# A helical minibinder against a bacterial ArsR/SmtB family transcription factor

Target, an ArsR/SmtB family transcription factor: MVEQLNDLDATFGALSDPSRRAMLAELTLGERSVSDLAAPLSMSLAGASKHVQVLERAGLVRRRKHGRQQMIALDAARLKRAHDWLDKYRVFWSSAHYALEQALKEEKSDEHGRSA

Starting binder, 71 residues: SAALALRYKLDAAKSLQEAEDIKNDHVAELRRQLRESGDSEERKRLIRDIKAAPLVFLINKVAFLAAEMNQ

A model of the two together, with the target as the first chain:
Amino acid sequence: MVEQLNDLDATFGALSDPSRRAMLAELTLGERSVSDLAAPLSMSLAGASKHVQVLERAGLVRRRKHGRQQMIALDAARLKRAHDWLDKYRVFWSSAHYALEQALKEEKSDEHGRSA
Amino acid sequence: SAALALRYKLDAAKSLQEAEDIKNDHVAELRRQLRESGDSEERKRLIRDIKAAPLVFLINKVAFLAAEMNQ
């Protein structure tokens, strides 16, 4: 239990950065080299490499050699564990929040909450 | 990519319900495109994008829940 929470801290830290989330989104489409990740995100190779190291230390990606090239692949198992833990706790208390939020939306004028 | 476009929309969502609706609408549109597509490369891309959408949503949901726990 305590060890699982420490793993979750690394995962949460890694996911707090929008650039790292964008990298993970690209990896949902398949394995990528670091340079393949850098290009669509308008990121230097060095910057992309540092972000990949953070993701790797958190267990969210794995490196795999393909010939002389290193490919980065998503490791969804760590992500799923984090989700399952948080979802258990969120269901416990969040249903009251959602009920209140829905009631407030229903009573609000549309001008404040429904702009496109 | 479709995955990056979905991620962008999910980052703007203000609630988990809104994010889930966005993901479901995204998948529904991709499935509509797949039903009408005859081009084999386009079909492969659409299938890949449909399979990726739940994972993009999962990334967003974990980040969202983690941010809520820190409040």
């Amino acid at each position: 239990m305590v060890e699982q929470l420490n793993d979750l801290d690394a995962t949460f830290g890694a996911l707090s950065d929008p650039s790292r989330r964008a990298m993970l989104a690209e990896l949902t489409l398949g394995e990528r080299s670091v340079s393949d990740l850098a290009a669509p995100l308008s990121m230097s190779l060095a910057g992309a490499s540092k972000h990949v190291q953070v993701l790797e230390r958190a267990g969210l990606v794995r490196r795999r050699k393909h010939g002389r090239q290193q490919m980065i692949a998503l490791d969804a198992a760590r992500l799923k564990r984090a989700h399952d833990w948080l979802d258990k706790y969120r269901v416990f208390w969040s249903s009251a929040h959602y009920a209140l939020e829905q009631a407030l939306k229903e009573e609000k004028s549309d001008e404040h909450g429904r702009s496109a | 990519s479709a995955a990056l476009a979905l991620r962008y929309k999910l980052d703007a969502a203000k609630s988990l319900q809104e994010a889930e609706d966005i993901k479901n609408d995204h998948v529904a549109e991709l499935r509509r495109q797949l039903r009408e597509s005859g081009d084999s490369e386009e079909r492969k891309r659409l299938i890949r994008d449909i399979k990726a959408a739940p994972l993009v949503f999962l990334i967003n949901k974990v980040a969202f829940l983690a941010a809520e726990m820190n409040q």

The site is mostly helical. One part includes target Arg21, Ala22, Ala25, Glu26, Thr28 and Leu29, and meets the binder's first helix and the earlier turns of its third. The rest of the third helix runs across target Phe12, Leu15 and the stretch from Leu79 to Arg90. Nonpolar packing dominates, with salt bridges from binder Asp11 to target Arg21 and from binder Glu68 to target Arg90.

All structures and outcomes here come from prediction, not from measurement. Each mutant is made from, and compared with, the best design so far, called the template. Substitutions always refer to the binder.

## 1. V62F and E68R

Against the target, the V62F/E68R mutant is predicted to perform far worse than the template, here the starting design, and is set aside. Both positions lie in the third helix, where Val62 packs against target Leu15, Leu79 and His83, and Glu68 pairs with target Arg90. The mutant has no reliable pose. A phenyl ring may crowd the valine's space, and arginine would put like charges in place of a salt bridge, but the two effects cannot be separated.

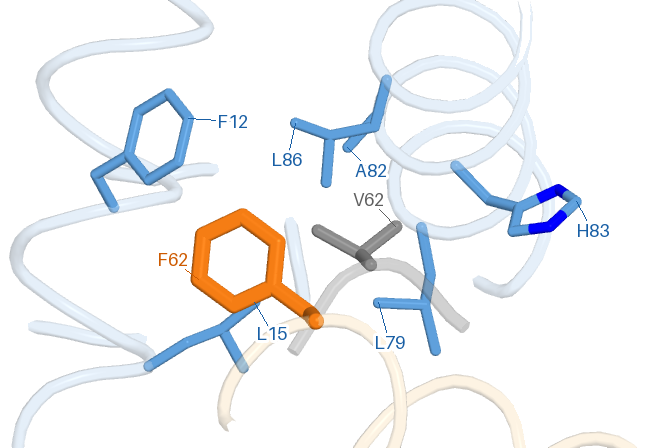
V62F beside target Leu15, Leu79 and His83, with the old side chain in gray, the new one in orange and target residues in blue. In every panel, a dashed line is a polar contact in that particular model; the text goes by what most predictions agree on, which may be fewer bonds.

## 2. E42D and V62T

The modelled interaction of the E42D/V62T mutant gains strength over the template. Position 42, in the third helix, makes no lasting target contact as either acid. Thr62 keeps the valine's contacts and adds target Ala82, while binder Leu65 gains target Asp87.

Threonine has nearly the shape of valine, with a hydroxyl replacing a methyl, which may suit a nonpolar pocket bordered by histidine. It is the likelier contributor, though neither substitution is tested alone. Both are carried forward.

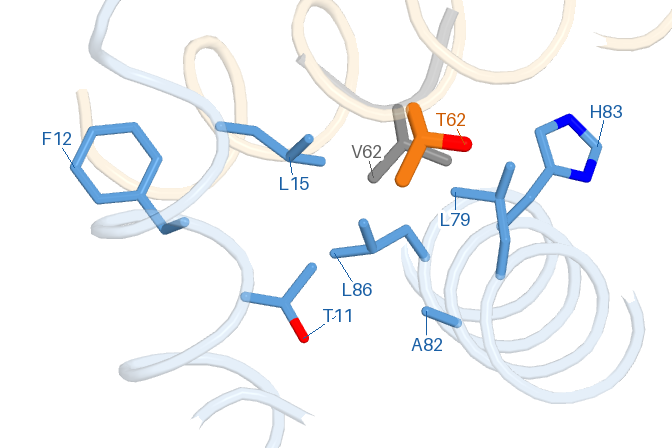
V62T among target Leu15, Leu79, Ala82 and His83.

## 3. T62Y

Bearing T62Y, the binder is expected to bind the target far less strongly. Threonine fits among target Leu15, Leu79, Ala82 and His83, whereas tyrosine leaves the complex without a dependable placement. The likely reason is that a large, rigid ring cannot fit where the helix lies close to the target. Thr62 stays.

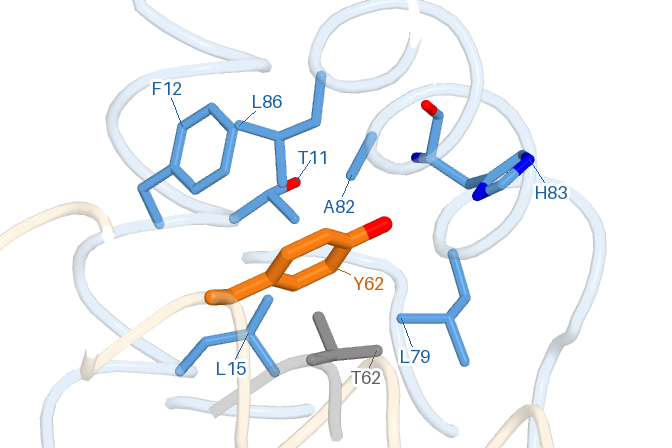
T62Y with target Phe12, Leu15, Leu79, Ala82, His83 and Leu86.

## 4. A19M

The A19M mutant performs better than the template in the prediction and takes its place. Position 19 lies in the second helix, and neither alanine nor methionine makes a persistent contact with the target. The longer side chain might improve packing within the binder, but the interface contacts do not explain the gain.

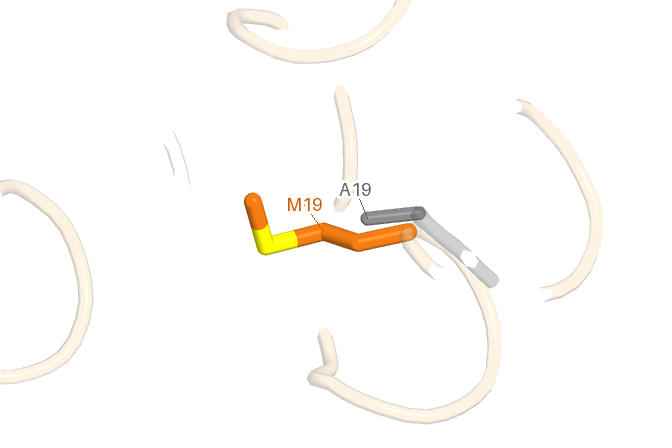
A19M, with no target residue near enough to be drawn.

## 5. D49M

The predicted interaction of the D49M mutant loses strength against the template. Asp49, in the third helix, only grazes target Leu29, and methionine makes no consistent contact, so a greasy side chain near a leucine does not necessarily pack on it. So faint a contact hardly accounts for the decline; the acid might instead support the binder's own helix. Asp49 is retained.

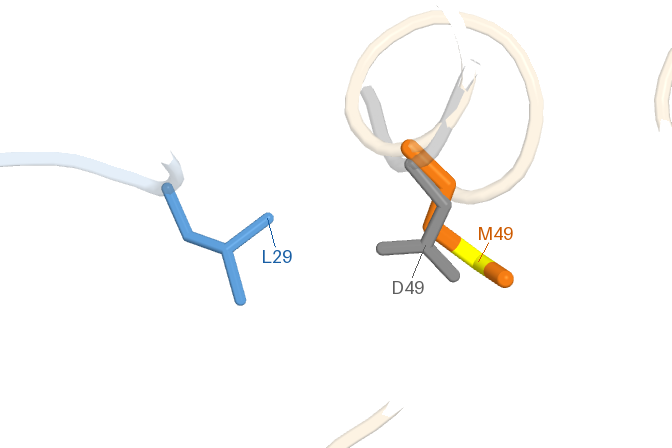
D49M near target Leu29.

## 6. I59S

With I59S, the binder is computed to bind far less strongly. Ile59, in the middle of the third helix, rests against target Arg21 and Leu24, and with serine no trustworthy pose emerges. Isoleucine can cover both a leucine and the aliphatic stem of an arginine. A small polar residue probably leaves a gap at the center of the interface. The template keeps Ile59.

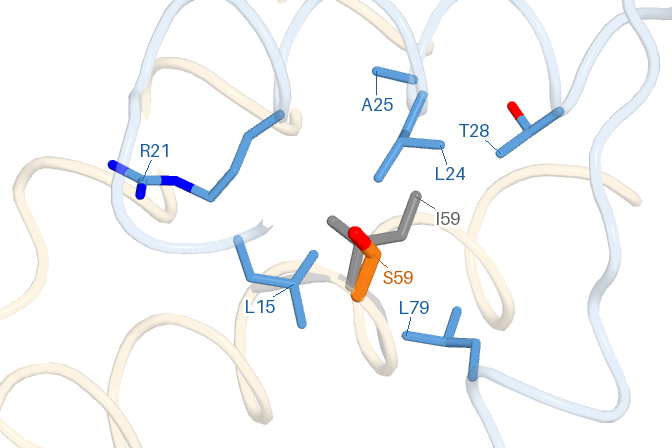
I59S laid onto the template's pose, with target Leu15, Arg21, Leu24 and Leu79.

## 7. L65A

Against the target, the L65A mutant is predicted to fare far worse than the template. Toward the end of the third helix, Leu65 spans target Leu86, Asp87 and Arg90, while alanine reaches only Leu86. A methyl group appears too short to cover the nonpolar portions of the two charged residues. Leu65 stays.

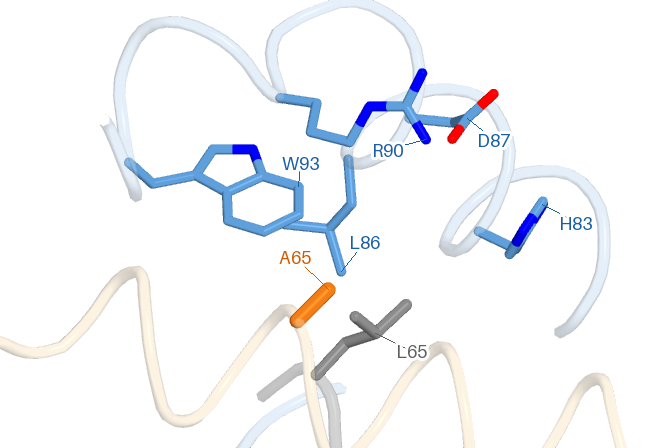
L65A facing target Leu86, Asp87 and Arg90.

## 8. S1Y and A3W

The modelled interaction of the S1Y/A3W mutant is much weaker than the template's. Ser1, at the binder's N-terminus, hydrogen-bonds to target Glu26, and tyrosine makes no stable contact in its place. In the first helix, Trp3 keeps the alanine's contacts with target Ala25 and Leu29 and adds Glu26.

However, binder Leu4 loses target Ala22, Glu26 and Leu41. The added bulk may lift the start of the helix away, though the lost hydrogen bond could matter too. Neither substitution is kept.

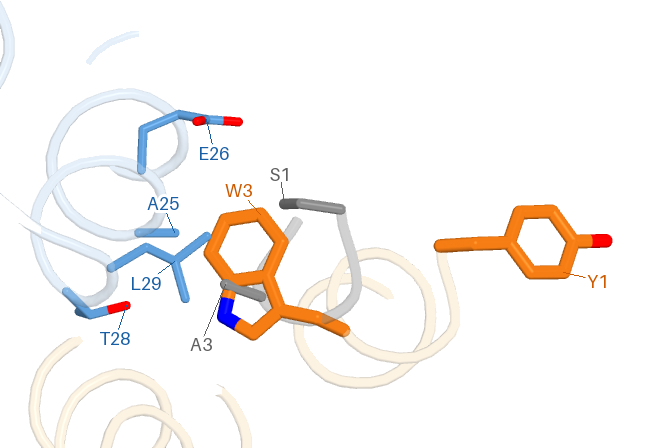
A3W and S1Y beside target Ala25, Glu26, Thr28 and Leu29.

## 9. L65F

Carrying L65F, the binder is expected to bind much less strongly. Phenylalanine retains target Leu86 and Arg90 but loses Asp87, and binder Thr62, a turn away, loses target His83. The flat ring may shift the helix. Together with L65A, this suggests that the position needs leucine's particular size and shape, and leucine remains.

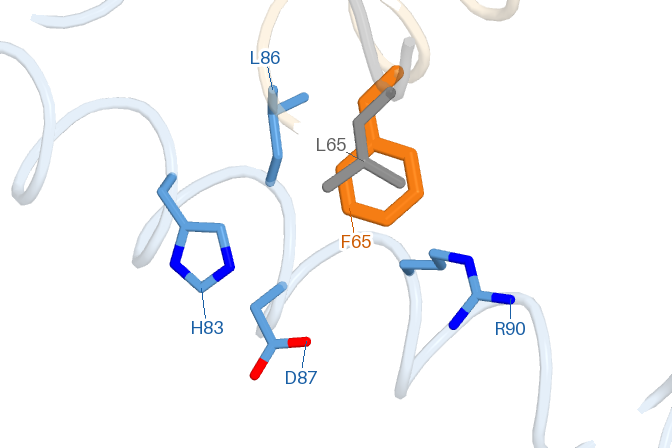
L65F with target His83, Leu86, Asp87 and Arg90.

## 10. R48I and T62N

The R48I/T62N mutant is predicted to perform far worse than the template and is dropped. Position 48, in the third helix, touches target Leu29 as either arginine or isoleucine. Asn62 keeps target Leu15 and His83, gains Leu86 and hydrogen-bonds to the backbone of Leu79, but no longer packs on Leu79 or Ala82. Binder Leu16 also loses target Arg90, and binder Leu65 loses target Asp87.

The new hydrogen bond may not repay the cost of burying an amide and disturbing the packing, although R48I could share responsibility.

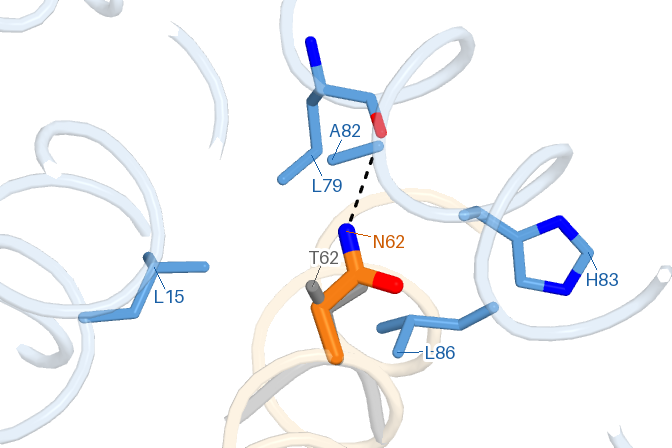
T62N among target Leu15, Leu79, Ala82, His83 and Leu86.

## 11. R7S

The computed interaction of the R7S mutant gains strength over the template, and the substitution is carried forward. Arg7, in the first helix, lies against target Arg21, Ala22 and Ala25, which serine only brushes. Binder Tyr8 now reaches target Ala22, while binder Ala3 loses target Ala25 and binder Leu4 loses target Glu26.

The improvement thus comes despite lighter contact at position 7. Removing a long, positive side chain from beside target Arg21 plausibly relieves repulsion or crowding and lets the helix resettle.

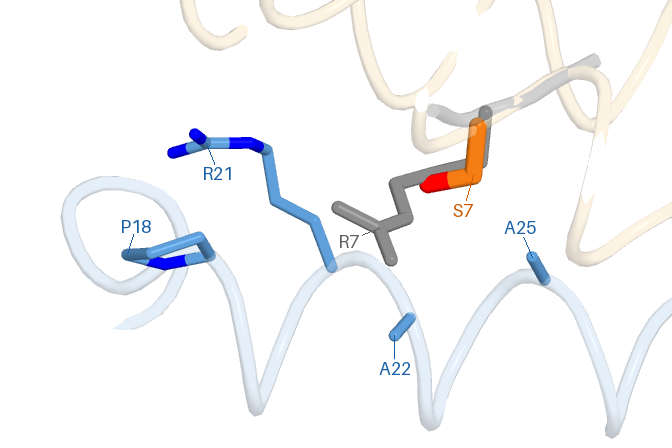
R7S opposite target Pro18, Arg21, Ala22 and Ala25.

## 12. A3F and M69E

Bearing A3F and M69E, the binder is predicted to bind far less strongly. Phe3 touches target Leu29, just as alanine does. The larger change is at the end of the third helix, where Met69 in this template nestles among target Phe12, Trp85, Leu86 and Tyr89, and glutamate retains only Tyr89.

A flexible, nonpolar methionine suits this aromatic cluster, where a carboxylate would be costly to bury. That is the likelier cause, but M69E is not tested alone. The template is unchanged.

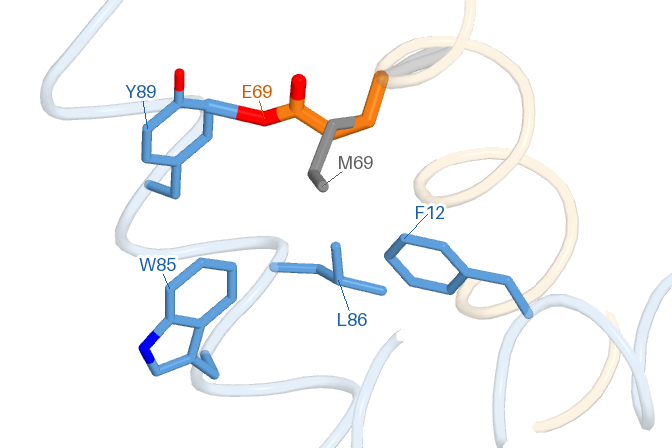
M69E beside target Phe12, Trp85, Leu86 and Tyr89.

## 13. A63V

Against the target, the A63V mutant performs far worse than the template in the model. Ala63, in the third helix, touches target Leu15, and valine adds Arg21. Meanwhile binder Tyr8 loses target Ala22, binder Thr62 loses target Leu79, and binder Met69 loses target Phe12. Such scattered losses suggest that the extra methyl groups wedge a closely fitted interface apart. Ala63 stays.

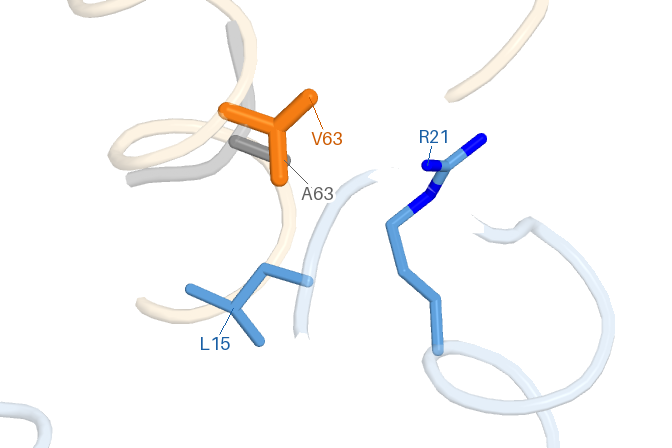
A63V next to target Leu15 and Arg21.

## 14. S7L and T62I

The predicted interaction of the S7L/T62I mutant loses strength against the template. Leu7 packs on target Arg21, Ala22 and Ala25, and Ile62 adds target Leu86 to the threonine's contacts. Binder Ala3 and Leu4 regain target Ala25 and Glu26, respectively, but binder Tyr8 loses target Ala22 and binder Leu58 loses target Lys80.

The first helix returns to the contacts it had with Arg7, hinting that size matters there as well as charge. Either enlargement could cause the decline, and neither is kept.

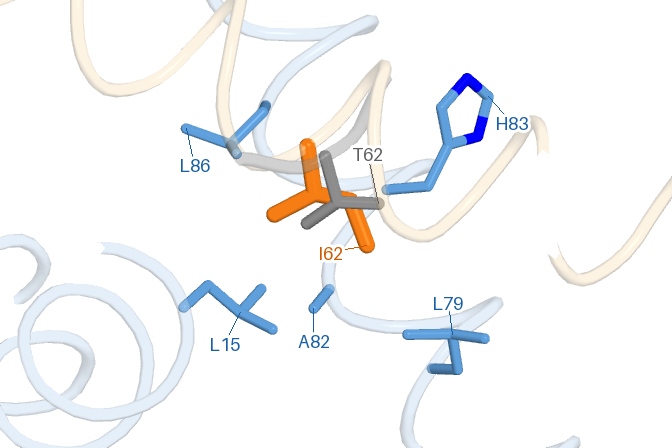
T62I among target Leu15, Leu79, Ala82, His83 and Leu86.

## 15. T62W

With T62W, the binder is expected to bind far less strongly. Tryptophan reaches target Thr11 and Leu86 and keeps Leu15, Ala82 and His83, but gives up Leu79. Binder Asn60 gains a hydrogen bond to target Arg21, binder Ala63 packs on that arginine, and binder Ala3 regains target Ala25.

In exchange, binder Leu58 loses target Leu79 and Lys80, and binder Lys61 loses its hydrogen bond to target His83. The indole seems to fit only by displacing the helix from these partners. Thr62 is retained.

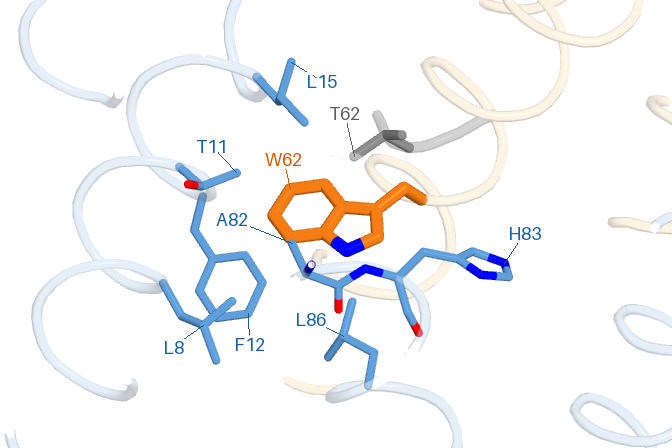
T62W with target Thr11, Leu15, Ala82, His83 and Leu86.

## 16. L58F

The L58F mutant is predicted to perform worse than the template. At this third-helix position, leucine and phenylalanine both lie against target Leu79, Lys80 and His83, so the contacts do not explain the difference. The ring may simply fit that surface less comfortably. Leu58 stays.

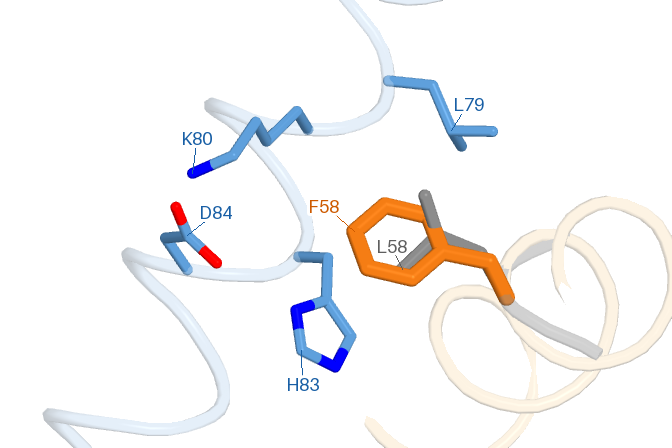
L58F against target Leu79, Lys80 and His83.

## What the target wants from a binder

The best design is mutant 11, which carries R7S, A19M, E42D and V62T. It is predicted to perform far better than the start, with a confidently modelled interface.

Its sequence: SAALALSYKLDAAKSLQEMEDIKNDHVAELRRQLRESGDSEDRKRLIRDIKAAPLVFLINKTAFLAAEMNQ

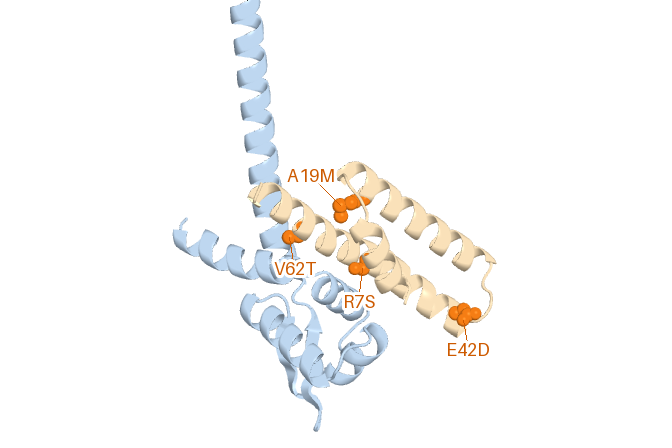
The final complex, with the target in pale blue, the binder in pale orange and the side chains that differ from the start as orange spheres.

The predictions favor a closely seated third helix with aliphatic anchors: binder Ile59 against target Arg21, Leu24 and Leu79, Leu58 against target Leu79, Lys80 and His83, and Leu65 against target Leu86 and Asp87. Binder Met69 appears well matched to the target's aromatic cluster. Between these anchors, compact residues fare best, with threonine at 62 and alanine at 63, both beside target Leu15.

In the first helix, the predictions favor a small, neutral residue at 7, with binder Leu4 and Tyr8 packing on target Ala22. The best design also keeps polar links from binder Ser1, Asp11 and Lys61 to target Glu26, Arg21 and His83, respectively, though none is tested in isolation. Away from direct contact, Met19 and Asp49 are preferred for reasons that remain unclear.

The predictions disfavor aromatic rings at 58, 62 and 65, valine at 63, and trimming the anchors at 59 or 65. Bulk at the N-terminus, asparagine at 62, arginine at 68 and glutamate at 69 are also suspect, though each is seen only in a double mutant. On this surface, a larger side chain that gains a contact often costs its neighbors theirs.